The target is a DUF488 family protein from Nitrosopumilaceae.

Target sequence: MIKTKSIYEPKKTQDGLRVLITRFYPRGIKKTNFDMWKKELAPSQQLLKELKSNKKTWSQFIVSFKSELEENKESLQSIKKLRREMKTNNVTLLCFEKDGNPCHRHLLKKIIQNPKYLNMNFQTNFTDNHA

Starting minibinder: QQSLYELFEELMLIDHFENVLDFLKEGGDDEEQLQMMMESFMEYAEMSKSRLYEEMLRMLESAAEQYVRSPRLRELMKELLERGYEIFMRMVSQ

Predicted complex (target, then binder):
Amino acid sequence: MIKTKSIYEPKKTQDGLRVLITRFYPRGIKKTNFDMWKKELAPSQQLLKELKSNKKTWSQFIVSFKSELEENKESLQSIKKLRREMKTNNVTLLCFEKDGNPCHRHLLKKIIQNPKYLNMNFQTNFTDNHA
Amino acid sequence: QQSLYELFEELMLIDHFENVLDFLKEGGDDEEQLQMMMESFMEYAEMSKSRLYEEMLRMLESAAEQYVRSPRLRELMKELLERGYEIFMRMVSQ
């Protein structure tokens, strides 16, 4: 089973394998809070700047992010590893964003659940779950 | 808009810097964690090209001399700072 969560929400036993997918180390977090850090599953700094400065829409960000994943063998290897892991354990993808903000963790969850998703789509809305 | 974005980048760099500084001041001893935090700081600084970077490196160097007692952690911090200054030199040569 795979789920997504903010790194700043309380750690729970049910989280299982806790995988940090941010590009940069989170402020105020000890290394013991997470089990793995997979930087190759984070968007590049340049892509993040383009989103934050409104040079890219969310839809354009998703397309570019999928391209970054497809072009990086380490990213693909990590996706395969997490897909194997989720079959026998709980896996929790961790990023900074709270619910309601666009975040790549939801896209990664869908890709890991079904790798064909990496080759699909365009305009998919991948916002956090709204309470 | 551009000035607000530049302010945001500066605040994020300060956050990365303070994260490393706090680790050293609090007697942090996990070598892997120090390396992860320092690498994040250096990567962000290089992308932002902030003029504060050299001063931040000197403050981290002073903090390491003052707070770090482990010989192993001192050696690691020295290596990371050397990489940090190499990045600074590349930034000023461009």
């Amino acid at each position: 089973m795979i789920k997504t969560k903010s790194i700043y929400e309380p750690k729970k036993t049910q989280d299982g394998l806790r995988v940090l997918i941010t590009r940069f180390y989170p402020r105020g977090i000890k290394k013991t809070n997470f089990d793995m850090w997979k930087k190759e599953l984070a968007p590049s700094q340049q892509l993040l700047k383009e989103l934050k400065s409104n040079k890219k829409t969310w839809s354009q960000f998703i397309v570019s992010f999928k391209s970054e994943l497809e072009e990086n063998k380490e990213s693909l290897q990590s996706i395969k590893k997490l897909r194997r892991e989720m079959k026998t354990n709980n896996v929790t993808l961790l990023c900074f964003e709270k619910d309601g903000n666009p975040c790549h963790r939801h896209l990664l969850k869908k890709i890991i659940q079904n790798p064909k998703y990496l080759n699909m789509n365009f305009q998919t809305n991948f916002t956090d779950n709204h309470a | 808009q551009q000035s607000l974005y530049e302010l945001f980048e500066e605040l994020m760099l300060i956050d990365h810097f303070e994260n490393v500084l706090d680790f050293l001041k609090e007697g942090g001893d996990d070598e892997e964690q120090l390396q992860m935090m320092m690498e994040s700081f250096m990567e962000y600084a290089e992308m932002s090209k902030s003029r504060l970077y050299e001063e931040m490196l000197r403050m981290l160097e002073s903090a390491a001399e003052q707070y770090v007692r482990s010989p192993r952690l001192r050696e690691l911090m020295k290596e990371l700072l050397e990489r940090g200054y190499e990045i600074f030199m590349r930034m000023v040569s461009q």

Every structure and effect described here comes from computational prediction, and none has been measured.

## Design 1

We begin with E43L, in the binder's second helix. Glu43 forms salt bridges with the target's Arg23 and Lys39 and rests against its Phe24. Predicted affinity is far lower, with no reliable bound arrangement, so we keep the starting design. Leucine could suit an aromatic neighbour, but it cannot pair with positive charges, which is probably the cost.

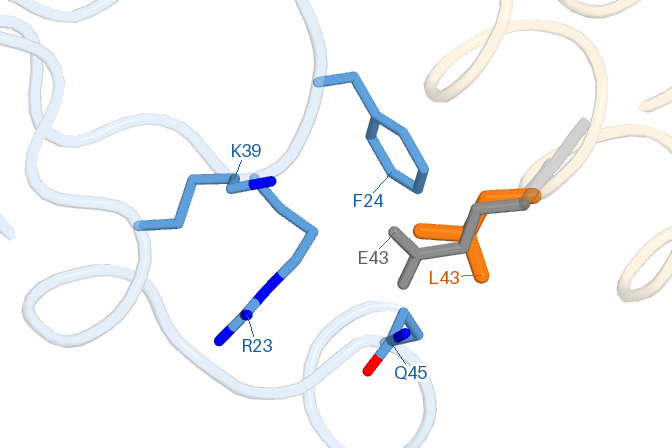
E43L beside the target's Arg23, Phe24, Lys39 and Gln45, with the old side chain gray, the new one orange and target residues blue. Throughout, dashed lines are the polar contacts of just the one model drawn; the discussion ignores those that don't recur across predictions.

## Design 2

Now to the first helix, where E18F replaces a glutamate paired with the target's Arg27. Computed binding goes up, and this becomes the running best. Phe18 only grazes Arg27, and the binder's Phe8 loses touch with the target's Lys52, so the contacts don't explain the gain. Perhaps this glutamate was dispensable, with the binder's Asp15 also pairing with that arginine.

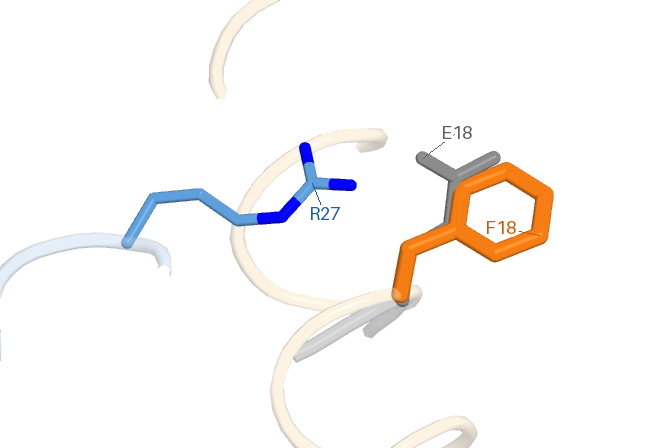
E18F with the target's Arg27.

## Design 3

Here we combine F18M, E32D and E43R. On the target, Phe18 brushes Arg27, Glu32 pairs with Lys31, and Glu43 bridges Arg23 and Lys39. This design is predicted to bind much more weakly and has no dependable placement. An arginine facing two positive side chains is the natural suspect, though the other mutations may contribute.

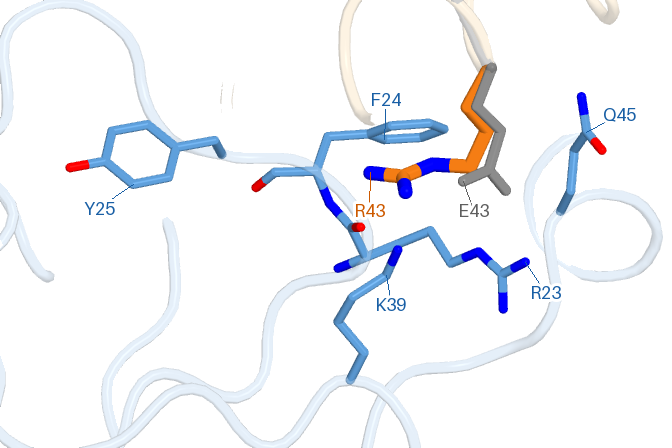
E43R overlaid on the earlier pose, with the target's Arg23, Phe24, Tyr25, Lys39 and Gln45.

## Design 4

Next is S40E. This second-helix serine sits against the target's Phe24 and Tyr25 and hydrogen-bonds to the Tyr25 backbone. Computed binding drops sharply, and the model cannot settle on a complex. The spot is probably too snug for a longer, charged side chain.

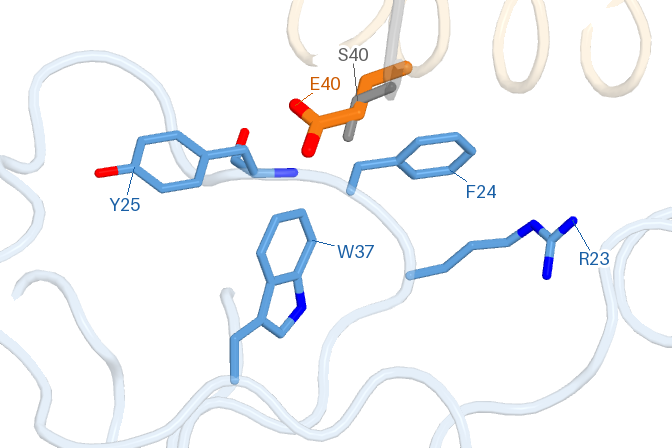
S40E among the target's Arg23, Phe24, Tyr25 and Trp37.

## Design 5

S93A takes us to the end of the fourth helix, where the serine has no lasting contact with the target. Predicted affinity is essentially unchanged. Alanine stays clear of the target too, and we leave the mutation behind.

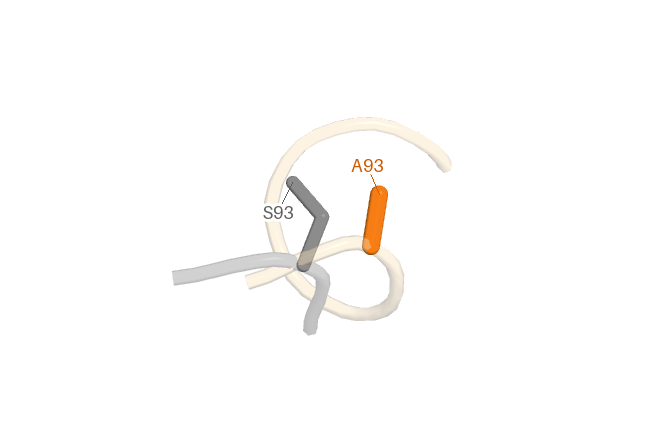
S93A, with no target residue near enough to draw.

## Design 6

Consider E9Y, F18M, M37S and M47Q together. Glu9 has no steady partner, while Phe18 skims the target's Arg27, Met37 lies on its Tyr25, and Met47 meets its Phe24 and Gln45. The result is far lower predicted affinity, without a trustworthy pose. Trading both methionines for polar residues may weaken packing on the aromatic rings, but we cannot single out a cause.

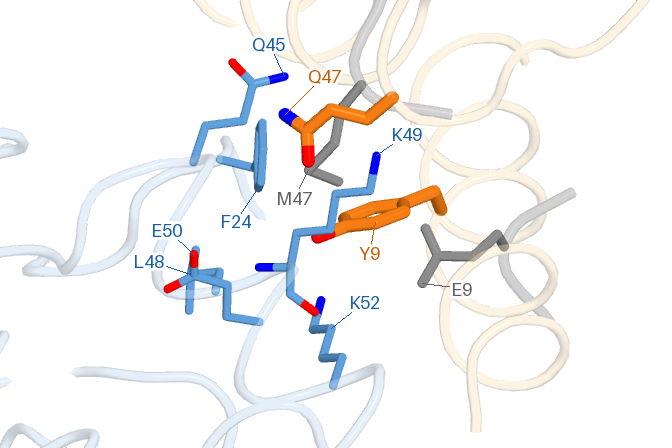
M47Q and E9Y overlaid on the earlier pose, with the target's Phe24, Gln45, Leu48, Lys49, Glu50 and Lys52.

## Design 7

Now take Y5Q, F8Q, I14T and M37R. Tyr5 leans on the target's Lys52 and Met37 on its Tyr25; Phe8 and Ile14 make no regular contact. Computed binding goes down a long way.

Gln5 now touches the target's Ser53, and Arg37 keeps Tyr25 while adding a hydrogen bond to the Ile29 backbone. Meanwhile, the binder's Glu32 and Gln33 lose part of their hold around the target's Lys31 and Tyr25. One new hydrogen bond cannot tell us how a whole design will fare.

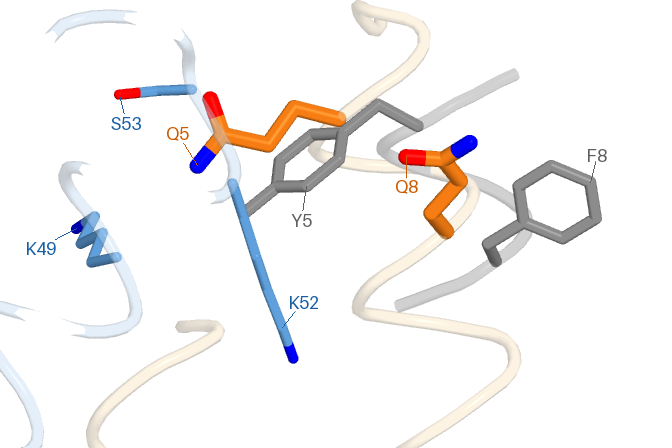
Y5Q and F8Q near the target's Lys49, Lys52 and Ser53.

## Design 8

Y5S, S40F and E43S change the residues facing, respectively, the target's Lys52, its Phe24 and Tyr25, and its Arg23 and Lys39. The binder is predicted to bind far more weakly, with no convincing docked position. Bulk at 40 and lost charge at 43 both echo earlier single mutations, so either could be enough.

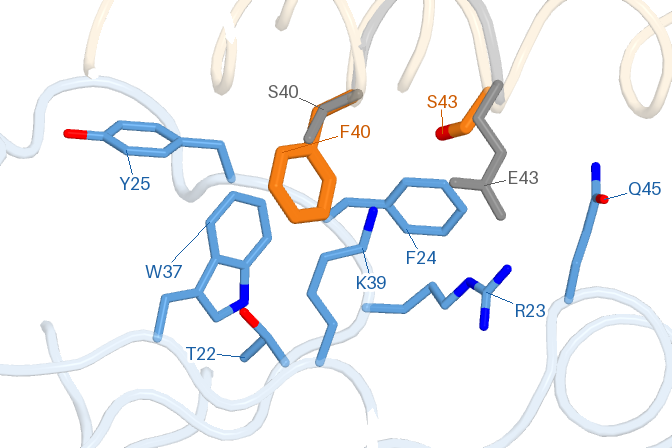
S40F and E43S overlaid on the earlier pose, with target residues including Arg23, Phe24, Tyr25 and Lys39.

## Design 9

D22E lengthens a first-helix aspartate that, in the running best, scarcely reaches the target's Arg27. Computed binding holds about level. Glutamate does form a salt bridge there, but another pairing with this arginine seems to add little. We keep Asp22.

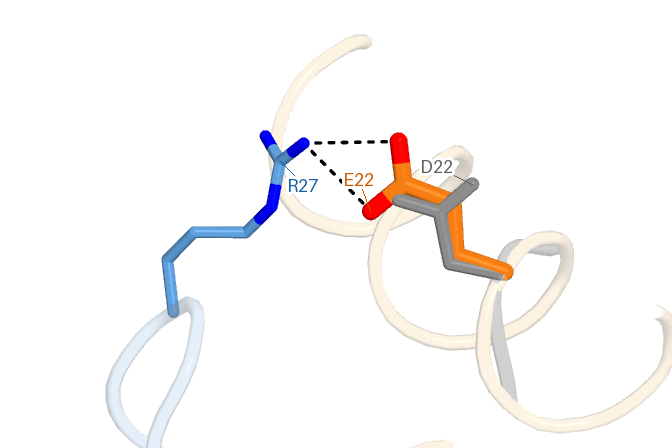
D22E with the target's Arg27.

## Design 10

This time we have Y5W, F18V, D22N and E43Q. Tyr5 touches the target's Lys52, Phe18 and Asp22 graze its Arg27, and Glu43 pairs with its Arg23 and Lys39. Predicted affinity is lower.

Trp5 touches Lys52 and Ser53, while Val18 and Asn22 let go of Arg27. Gln43 still lies against the target's Phe24 but makes neither salt bridge. That fits a need for negative charge at 43, although this design doesn't isolate it.

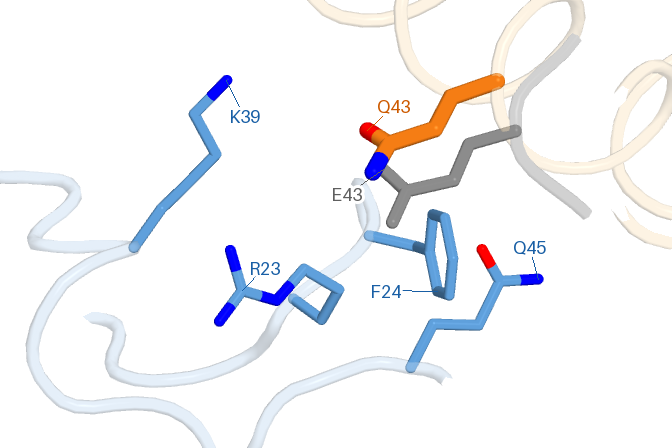
E43Q with the target's Arg23, Phe24, Lys39 and Gln45.

## Design 11

Q33E, M37R and S48T all fall in the second helix. Gln33 contacts the target's Tyr25, Lys30 and Lys31, including the Lys31 backbone. Met37 rests on Tyr25, and Ser48 has no steady partner. This design is predicted to bind more tightly, so all three mutations enter the running best.

Glu33 gives up Tyr25 but keeps both lysines and the backbone bond, and its charge should suit those neighbours. Arg37 again combines Tyr25 packing with a bond to the target's Ile29 backbone. Thr48 stays out of contact, and the binder's Glu43 gains a hydrogen bond to the target's Gln45. The credit belongs to the combination.

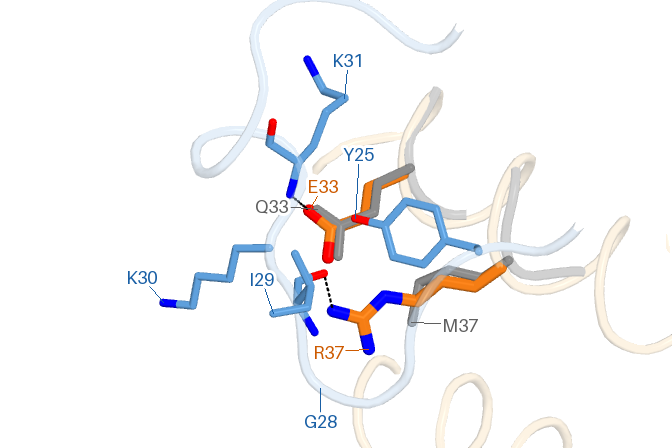
Q33E and M37R with the target's Tyr25, Gly28, Ile29, Lys30 and Lys31.

## Design 12

What happens with R37Y alone? The arginine lies along the target's Tyr25 and bonds to its Ile29 backbone. Computed binding falls steeply. Tyrosine still touches Tyr25, but the hydrogen bond is gone. Methionine managed without that bond, so the stiff, bulky ring may also fit poorly where a flexible chain can lie.

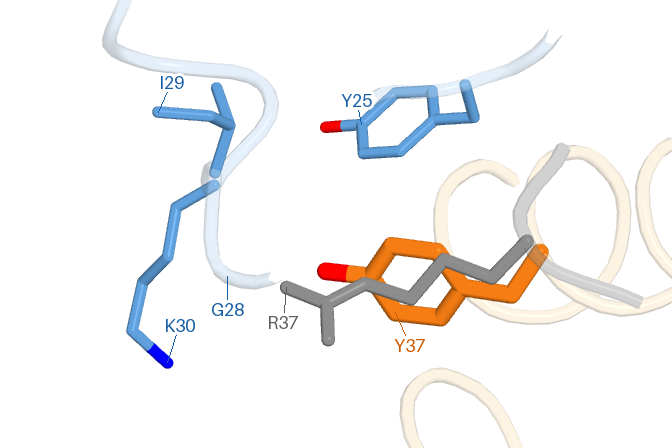
R37Y with the target's Tyr25, Gly28, Ile29 and Lys30.

## Design 13

Here come F8Q, F18L, L21A and Y44F. Phe8 and Leu21 have no steady target contact, Phe18 brushes the target's Arg27, and Tyr44 sits against its Phe24. Predicted affinity is higher, and we carry all four forward.

The contacts hardly change: Gln8 and Ala21 stay away, Leu18 grazes Arg27, and Phe44 keeps Phe24. They offer no clear explanation for the gain.

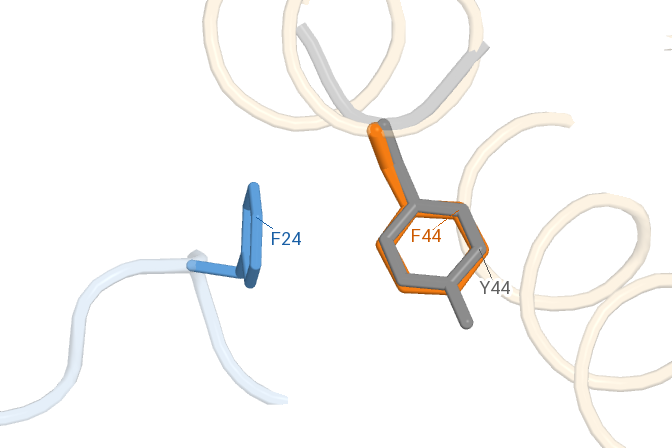
Y44F against the target's Phe24.

## Design 14

R51L lies in a binder loop, E55S in the third helix and R74A in the fourth. None of the original residues holds on to the target. Computed binding stays about the same, and the running best stands. The replacements are also off the interface, and although the binder's Leu18 settles against the target's Arg27, that brings no evident benefit.

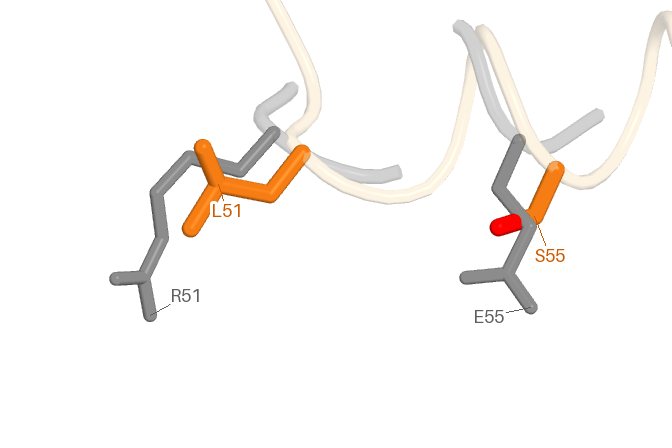
R51L and E55S, with no target residue close enough to show.

## Design 15

Next we try Y5Q, F44Y and S70N. Tyr5 contacts the target's Lys52 and Phe44 its Phe24, while Ser70 sits in a loop without a target partner. There is no real shift in predicted affinity, so none is kept.

Gln5 just brushes the target's Lys49 and Ser53, Tyr44 keeps Phe24, and Asn70 stays clear. Either ring seems acceptable at 44. Y5Q, F8Q and M37R have now each appeared without an overall loss, leaving I14T, or the combination, as the suspect in design 7.

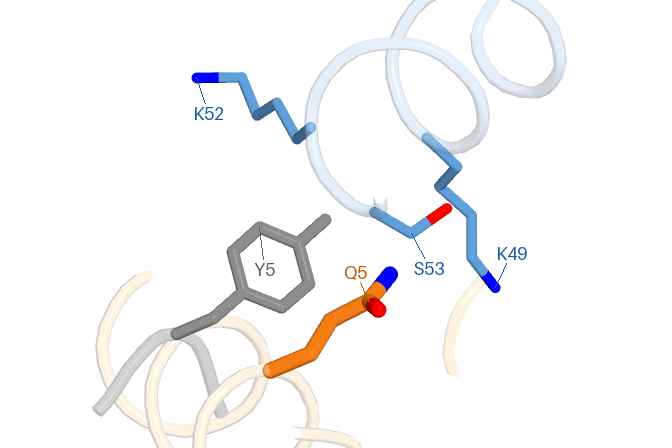
Y5Q near the target's Lys49, Lys52 and Ser53.

## Design 16

Take D22Y, E32D and R37Y. In the running best, Asp22 pairs with the target's Arg27, Glu32 pairs with its Lys31, and Arg37 engages its Tyr25 and Ile29. The design is predicted to bind much more weakly, and no credible complex emerges. R37Y was costly by itself, so we cannot judge the other two.

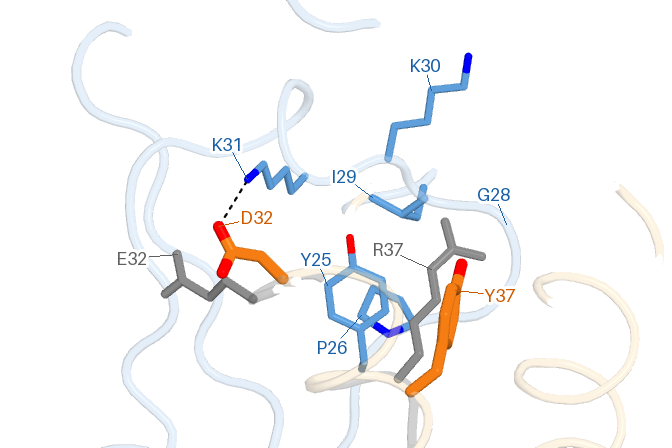
R37Y and E32D with the target's Tyr25, Pro26, Gly28, Ile29, Lys30 and Lys31.

## What this target wants

The overall best is design 13, with far higher predicted affinity than the start and a confidently modelled interface. It carries F8Q, E18L, L21A, Q33E, M37R, Y44F and S48T.

Final sequence: QQSLYELQEELMLIDHFLNVADFLKEGGDDEEELQMRMESFMEFAEMTKSRLYEEMLRMLESAAEQYVRSPRLRELMKELLERGYEIFMRMVSQ

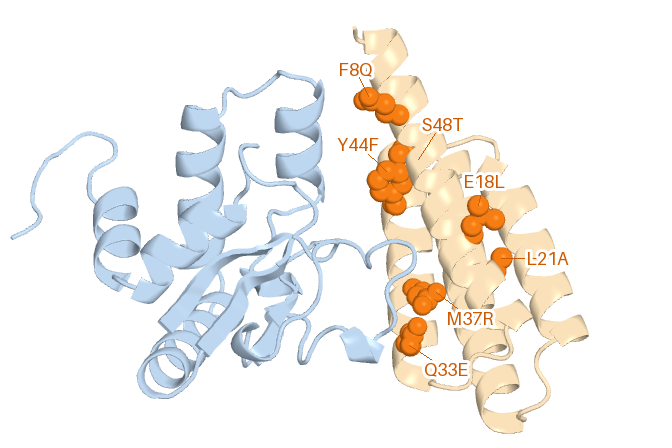
The final complex, target pale blue and binder pale orange, with side chains that differ from the start as orange spheres.

The predictions favor a binder whose first two helices grip the target's loop from Arg23 to Lys31, offering acids to its positive charges and close packing to its rings. The strongest evidence is for glutamate at binder position 43, facing Arg23 and Lys39; a small serine at 40, against Phe24 and Tyr25; and a long, flexible arginine at 37, reaching the Ile29 backbone.

Around these, the binder's Asp15, Asn19 and Asp22 meet the target's Arg27, and its Asp30, Glu32 and Glu33 surround the target's Lys31. Binder residues His16, Met36 and an aromatic at 44 cover the target's rings, though these supporting roles are less well tested. Position 18 needs no acid, and the distant mutations tried make little difference. The predictions argue against losing the negative charge at 43, enlarging 40, or putting tyrosine at 37.